Design review of a minibinder against the RelE toxin

The target was RelE, the toxin of the bacterial RelEB toxin-antitoxin system: MRRVFKTRHFARWMRKTELTDAGLCQAVEEMAAGLIDADLGGGVVKKRVGLAGRGKRGGARTLIATNKGDRWFFVYGFEKNERANIDDEELEALQDLAADLLARPARQLDESVADGTLQEICHDKRA

The starting design was a minibinder of 66 residues: ESAEERRRRLLRRLRRRYQGLPGFRSHFKLFVRVVEQLGDDITDEEIREDFEFFIEIFLRRLRRRQ

All structures and binding outcomes here were computed predictions, and none was measured experimentally.

The site on RelE had a largely hydrophobic middle, including Trp13, Tyr76, Ala93, Leu94 and Leu97. Basic Arg8, Arg12 and Lys16 formed one flank, and acidic Asp87, Glu89, Glu90, Glu92, Asp96 and Asp100 formed another. The binder met this surface with its second and third helices. Each round mutated the incumbent, the best design up to that point, and was judged against it.

Round 1. Mutating binder arginine 33 to tyrosine and arginine 60 to tyrosine gave a far poorer predicted binder. Arg33, on the second helix, had formed a salt bridge with target Glu90, while Arg60, on the third, had paired with target Asp100. The mutant could not be placed reliably on RelE. Losing charge complementarity on both helices was a plausible cause, but neither mutation could be blamed individually.

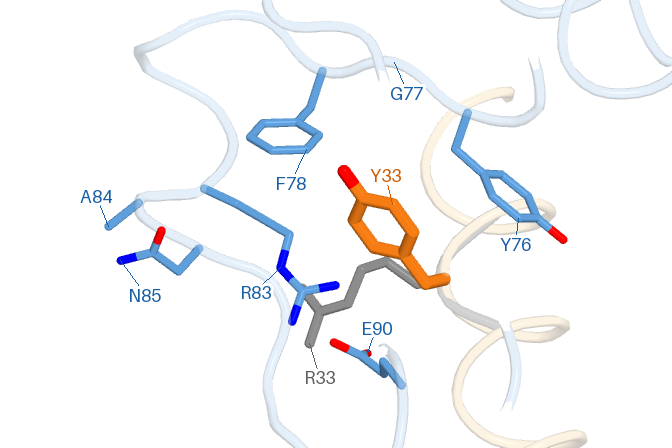
Arginine 33 to tyrosine, with the old side chain gray, the new one orange, and target residues including Tyr76, Arg83 and Glu90 blue. Throughout, dashed lines are the polar contacts of just the one model drawn; the text counts only contacts that most of the models share.

Round 2. Lysine 29 to arginine and leucine 30 to alanine, both on the second helix, left predicted binding about level, and the starting design stayed. Lys29 had bridged target Asp87 and Glu89, whereas arginine reached only Glu89. Leu30 had rested against target Tyr76, Glu90, Ala93 and Leu94, and the small alanine retained only Glu90. New contacts, including a salt bridge from binder Arg33 to target Asp87, may have offset these losses.

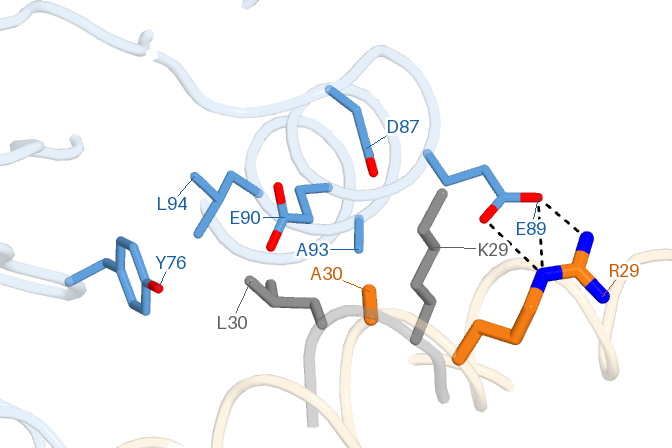
Lysine 29 to arginine and leucine 30 to alanine, beside target Tyr76, Asp87, Glu89, Glu90, Ala93 and Leu94.

Round 3. Phenylalanine 53 to isoleucine, on the third helix, underperformed in silico. The ring had lain against target Thr7, Leu97 and Thr117, but isoleucine touched only Thr117. Binder Glu46 and Glu49 also lost their salt bridges to target Arg12, although binder Asp50 gained one to target Arg8. The shorter, branched side chain probably could not span the surface that the ring had covered.

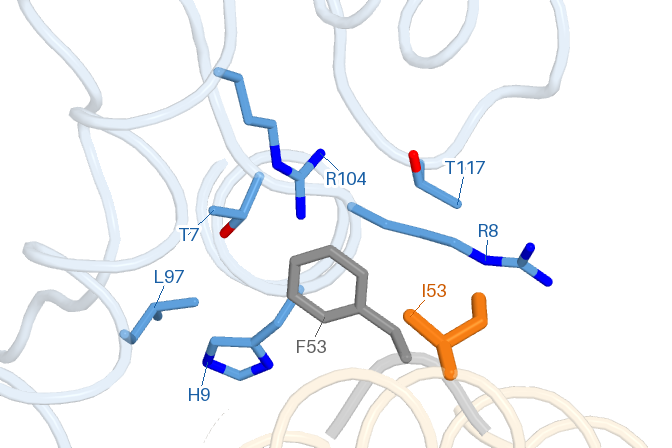
Phenylalanine 53 to isoleucine, among target residues including Thr7, His9, Leu97 and Thr117.

Round 4. The predicted effect of lysine 29 to glutamate with arginine 33 to glutamine was strongly negative. Position 29 gave up its salt bridges to target Asp87 and Glu89 and found no stable partner. Gln33 merely grazed target Tyr76, Arg83 and Glu90, and binder Gln37 lost its hydrogen bond to target Glu82. Together the mutations turned a positive patch negative opposite an acidic surface, which likely explained the decline.

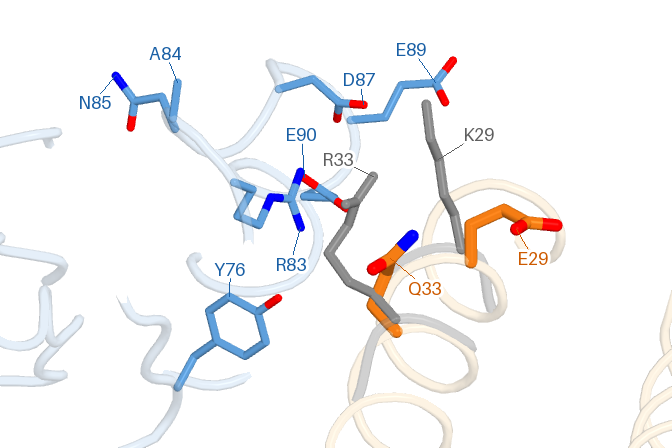
Lysine 29 to glutamate and arginine 33 to glutamine, facing target Tyr76, Arg83, Asp87, Glu89 and Glu90.

Round 5. Histidine 27 to methionine, on the second helix, was superior by the score and became the incumbent. Histidine had contacted target Ala93 and hydrogen-bonded to Asp96, while methionine only brushed Ala93. Elsewhere, binder Ser26 gained a hydrogen bond to target Glu92, and binder Asp50 and Phe53 settled against target His9, with the ring leaving target Leu97. Methionine's own contacts did not explain the gain, which may have come from a small reseating of the helices.

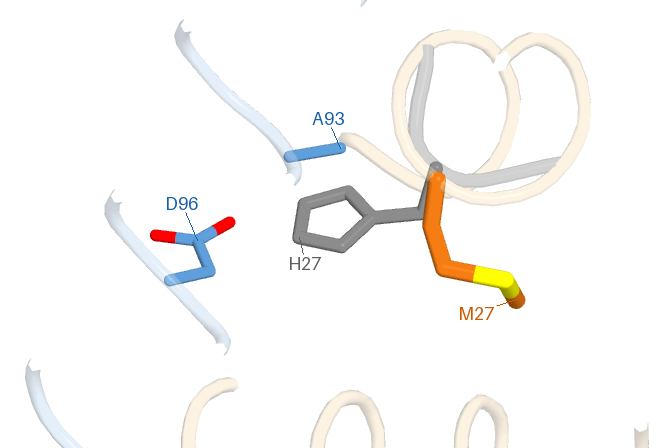
Histidine 27 to methionine, next to target Ala93 and Asp96.

Round 6. Lysine 29 to asparagine made no clear difference against the new Met27 incumbent and was not kept. Salt bridges to target Asp87 and Glu89 gave way to a hydrogen bond with Glu89, and binder Ser26 lost its bond to target Glu92. A neutral polar side chain apparently sufficed at this position.

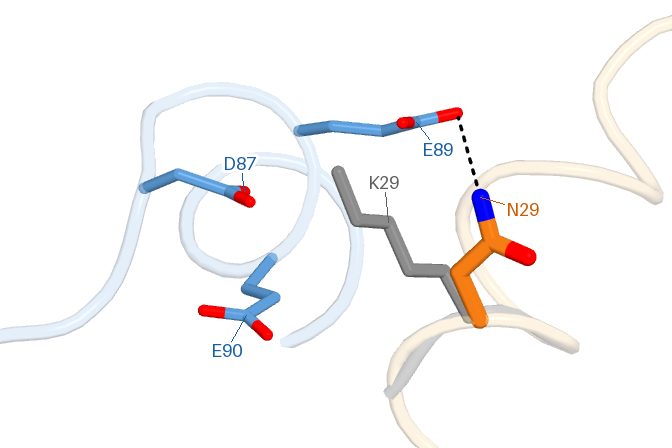
Lysine 29 to asparagine, near target Asp87, Glu89 and Glu90.

Round 7. Glutamine 37 to tyrosine, combined with phenylalanine 53 to tyrosine, was far inferior by the score. Gln37, on the second helix, had touched target Trp13 and Tyr76 while hydrogen-bonding to Glu82 and the Gly77 backbone. Tyr37 lay against target Trp13, Lys16 and Glu82, bonding instead to Glu79 and, through the backbone, Lys16. Tyr53 exchanged target Thr7, His9 and Leu101 for Thr117. Binder Leu38 and Phe54 also parted from target Trp13 and Leu97, respectively. Added bulk may have disturbed the hydrophobic fit, though each mutation's share was unresolved.

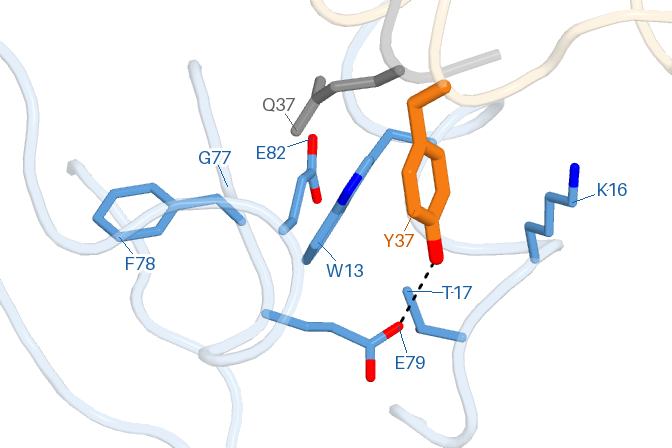
Glutamine 37 to tyrosine, with target residues including Trp13, Lys16, Gly77, Glu79 and Glu82.

Round 8. With serine 26 to histidine, on the second helix, the design roughly tied the incumbent, which stayed. Serine had touched target Glu89 and hydrogen-bonded to Glu92. Histidine preserved both interactions and added a hydrogen bond to Glu89, perhaps worth little because water competes for such charged partners.

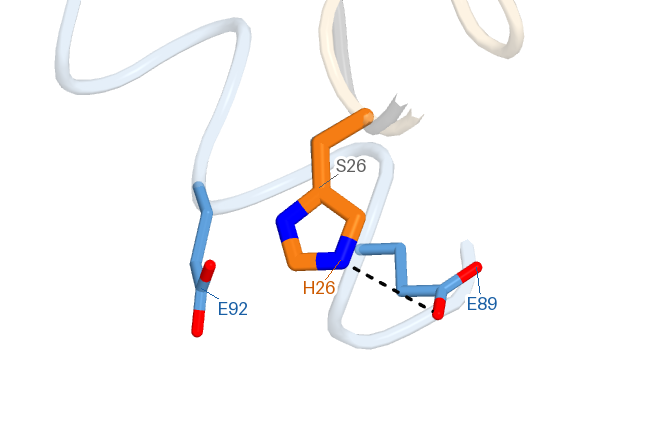
Serine 26 to histidine, beside target Glu89 and Glu92.

Round 9. Arginine 25 to histidine had a neutral predicted effect and was set aside. The arginine, also on the second helix, had formed a salt bridge with target Glu89, which histidine scarcely reached. That bridge seemed dispensable, possibly because binder Lys29 already paired with the same carboxylate.

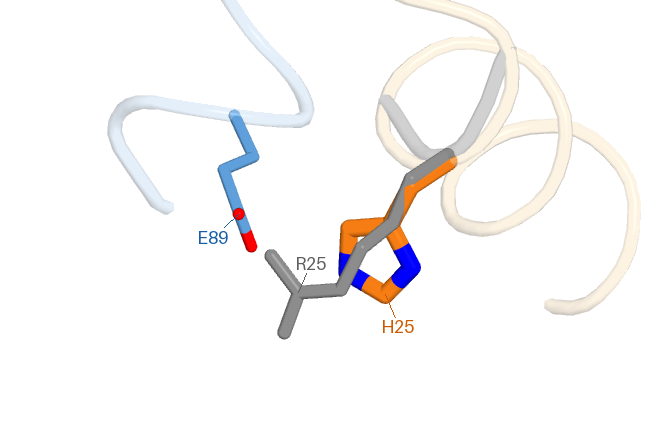
Arginine 25 to histidine, with target Glu89.

Round 10. Isoleucine 57 to leucine, on the third helix, produced a poorer predicted binder. Leucine kept the contacts with target Leu97 and Asp100 and also reached Leu101, but binder Phe53 lost its own contact with that residue. Since the two side chains are isomers, shape was the likely issue: leucine's different branching may have intruded on space better filled by the ring.

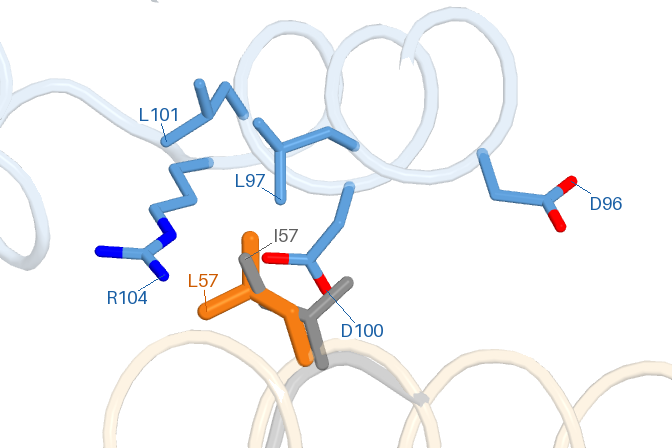
Isoleucine 57 to leucine, among target Asp96, Leu97, Asp100, Leu101 and Arg104.

Round 11. A design carrying leucine 30 to alanine and arginine 33 to aspartate underperformed severely in silico. No dependable bound arrangement emerged, so only the old contacts offered clues. Alanine removed bulk that had met target Tyr76, Ala93 and Leu94, and aspartate put a negative charge where arginine had paired with target Glu90. The tolerance of Ala30 in round 2 cast suspicion on aspartate, although the surrounding sequence had differed.

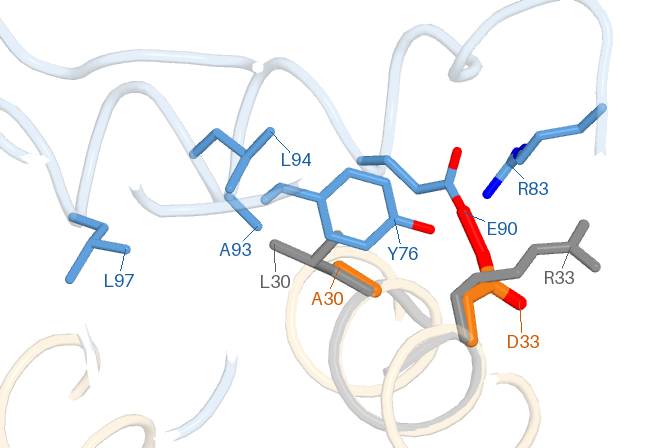
Leucine 30 to alanine and arginine 33 to aspartate, with target Tyr76, Arg83, Glu90, Ala93, Leu94 and Leu97.

Round 12. Arginine 25 to histidine together with serine 26 to proline performed much like the incumbent and did not replace it. His25 made a hydrogen bond to target Glu89 in place of the salt bridge. Pro26 leaned on target Glu89 and Glu92 without serine's hydrogen bond. Proline is often accommodated near the start of a helix, which may have applied here.

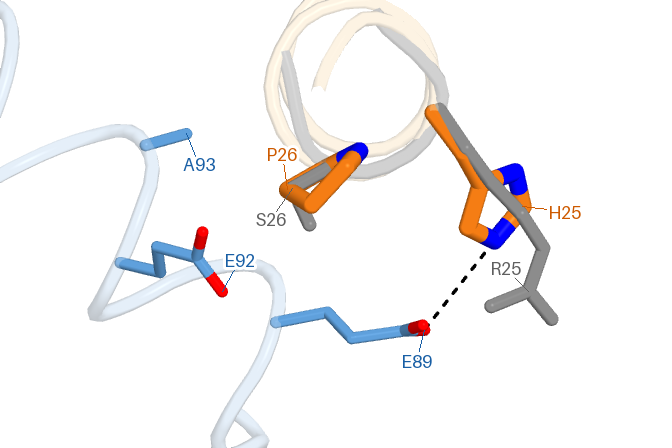
Arginine 25 to histidine and serine 26 to proline, near target Glu89, Glu92 and Ala93.

Round 13. Predicted binding hardly moved with glutamine 37 to leucine, so glutamine remained. Leucine sat against target Tyr76 and Glu82, giving up the Trp13 contact and the hydrogen bonds to Gly77 and Glu82. Those bonds therefore looked replaceable by nonpolar contact from a similarly sized residue, and their loss alone was unlikely to explain round 7.

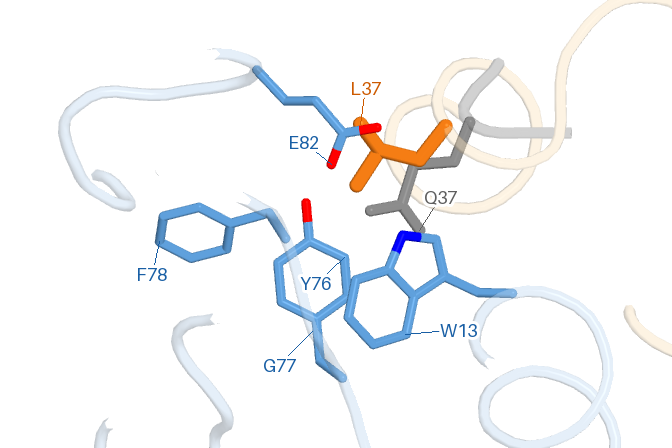
Glutamine 37 to leucine, beside target Trp13, Tyr76, Gly77, Phe78 and Glu82.

Round 14. Glutamate 49 to glutamine, on the third helix, was about equal by the score and was not adopted. Glutamate had formed salt bridges with target Arg8 and Arg12. Glutamine still touched the former and hydrogen-bonded to the latter, while binder Arg61 picked up target Ala99. Binder Glu46 and Asp50 probably supplied enough negative charge for the basic flank.

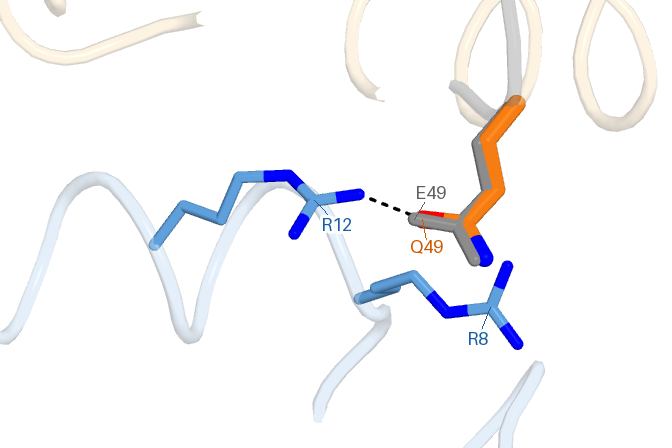
Glutamate 49 to glutamine, facing target Arg8 and Arg12.

Round 15. Arginine 33 to proline had a large negative predicted effect. The salt bridge to target Glu90 and the contact with Arg83 disappeared, and proline made no lasting contact. The rest of the second helix rearranged its contacts too, with binder Leu30 leaving target Ala93 and binder Phe31 meeting target His9. This mutation isolated position 33 as sensitive, but proline distorts the middle of a helix, so backbone damage could have mattered as much as lost charge.

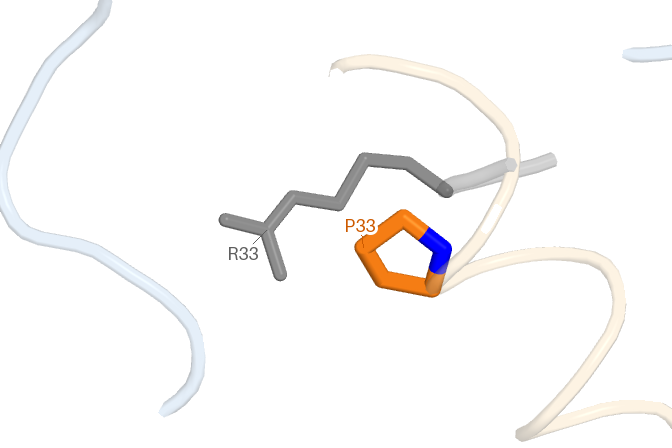
Arginine 33 to proline, with the old binder laid onto the new pose and no target residue near enough to draw.

Round 16. Serine 26 to proline with arginine 61 to glutamine outperformed the incumbent in silico, and both mutations were carried forward. Pro26 rested against target Glu89 and Glu92, dropping the hydrogen bond to the latter. Gln61, on the third helix, stayed against target Asp96 without the former salt bridge. Binder Met27 now reached target Leu97, a hydrophobic contact that may have contributed. Proline had brought no gain in round 12, which suggested a role for Gln61 or the combination, but neither mutation was tested alone.

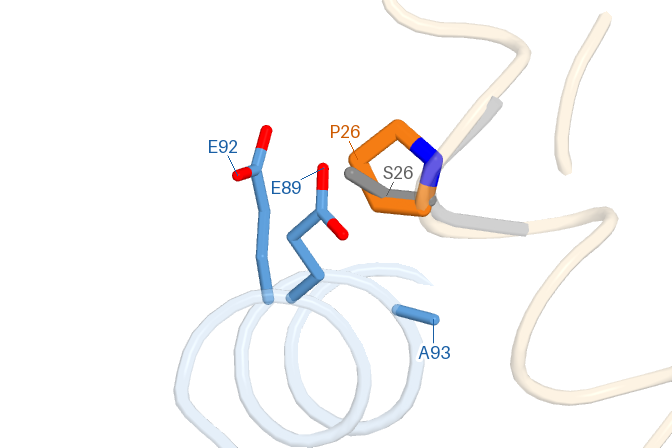
Serine 26 to proline, next to target Glu89, Glu92 and Ala93.

Round 17. Glutamate 49 to aspartate yielded a comparable predicted binder, leaving the incumbent in place. The shorter acid lost the salt bridges to target Arg8 and Arg12 and only skimmed Arg8, while binder Asp50 lost contact with target His9. As in round 14, the ion pairs at position 49 appeared to add little.

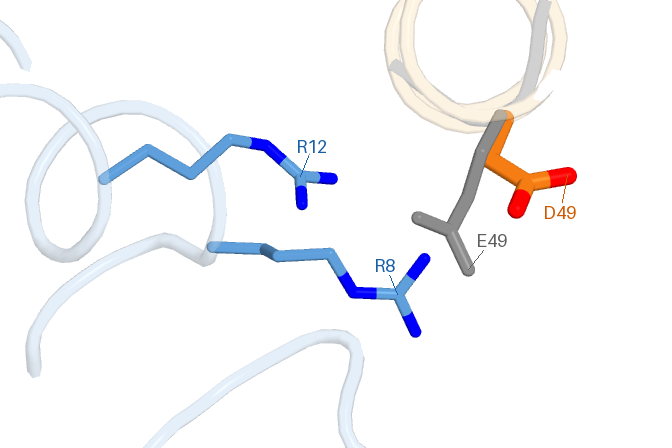
Glutamate 49 to aspartate, near target Arg8 and Arg12.

Round 18. Arginine 25 to histidine, now alongside Pro26 and Gln61, was neither superior nor inferior by the score and was not retained. A hydrogen bond replaced the salt bridge to target Glu89, and binder Met27 slipped away from target Leu97. The lack of a penalty argued against that methionine contact being the sole source of the gain in round 16.

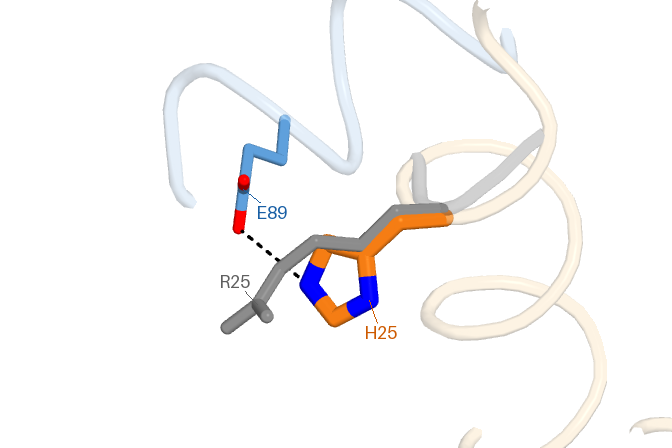
Arginine 25 to histidine, beside target Glu89.

The best design overall came from round 16 and carried serine 26 to proline, histidine 27 to methionine and arginine 61 to glutamine. It was a far better predicted binder than the start, with a confidently modelled interface.

Its sequence was: ESAEERRRRLLRRLRRRYQGLPGFRPMFKLFVRVVEQLGDDITDEEIREDFEFFIEIFLRQLRRRQ

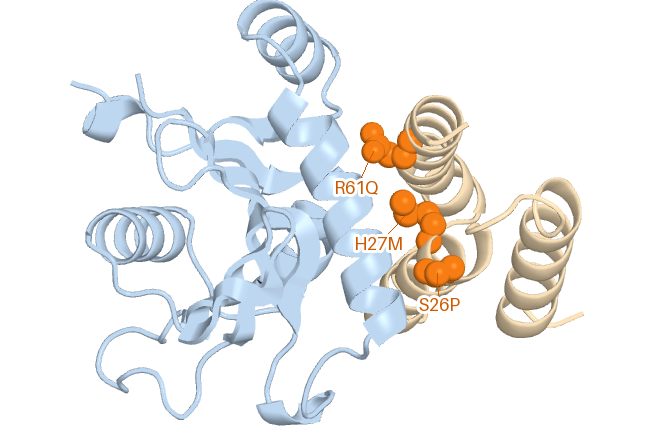
The whole final complex, with the target pale blue, the binder pale orange and the side chains that differ from the start as orange spheres.

The predictions favored a binder with closely fitted hydrophobic side chains between complementary charged flanks. On the third helix, they preferred phenylalanine to isoleucine at position 53, against target Thr7, His9 and Leu101, and isoleucine to leucine at 57, against target Leu97. On the second, they favored Arg33 opposite target Glu90. Every design lacking it fared far worse, although each involved either proline or another mutation. They also favored methionine over histidine at 27, and Pro26 together with neutral Gln61.

Binder Val34, Leu38 and Phe54 completed the modelled hydrophobic face, and binder Asp41, Glu46 and Asp50 met the target's basic flank, but none was mutated. Binder positions 25, 29 and 49 accepted other polar residues, and 37 accepted leucine, so an individual salt bridge or hydrogen bond was a weak guide to predicted benefit. The predictions disfavored proline at 33, the paired tyrosines at 37 and 53, and combinations that removed Arg33 while placing an acid opposite the target's Asp87, Glu89 and Glu90.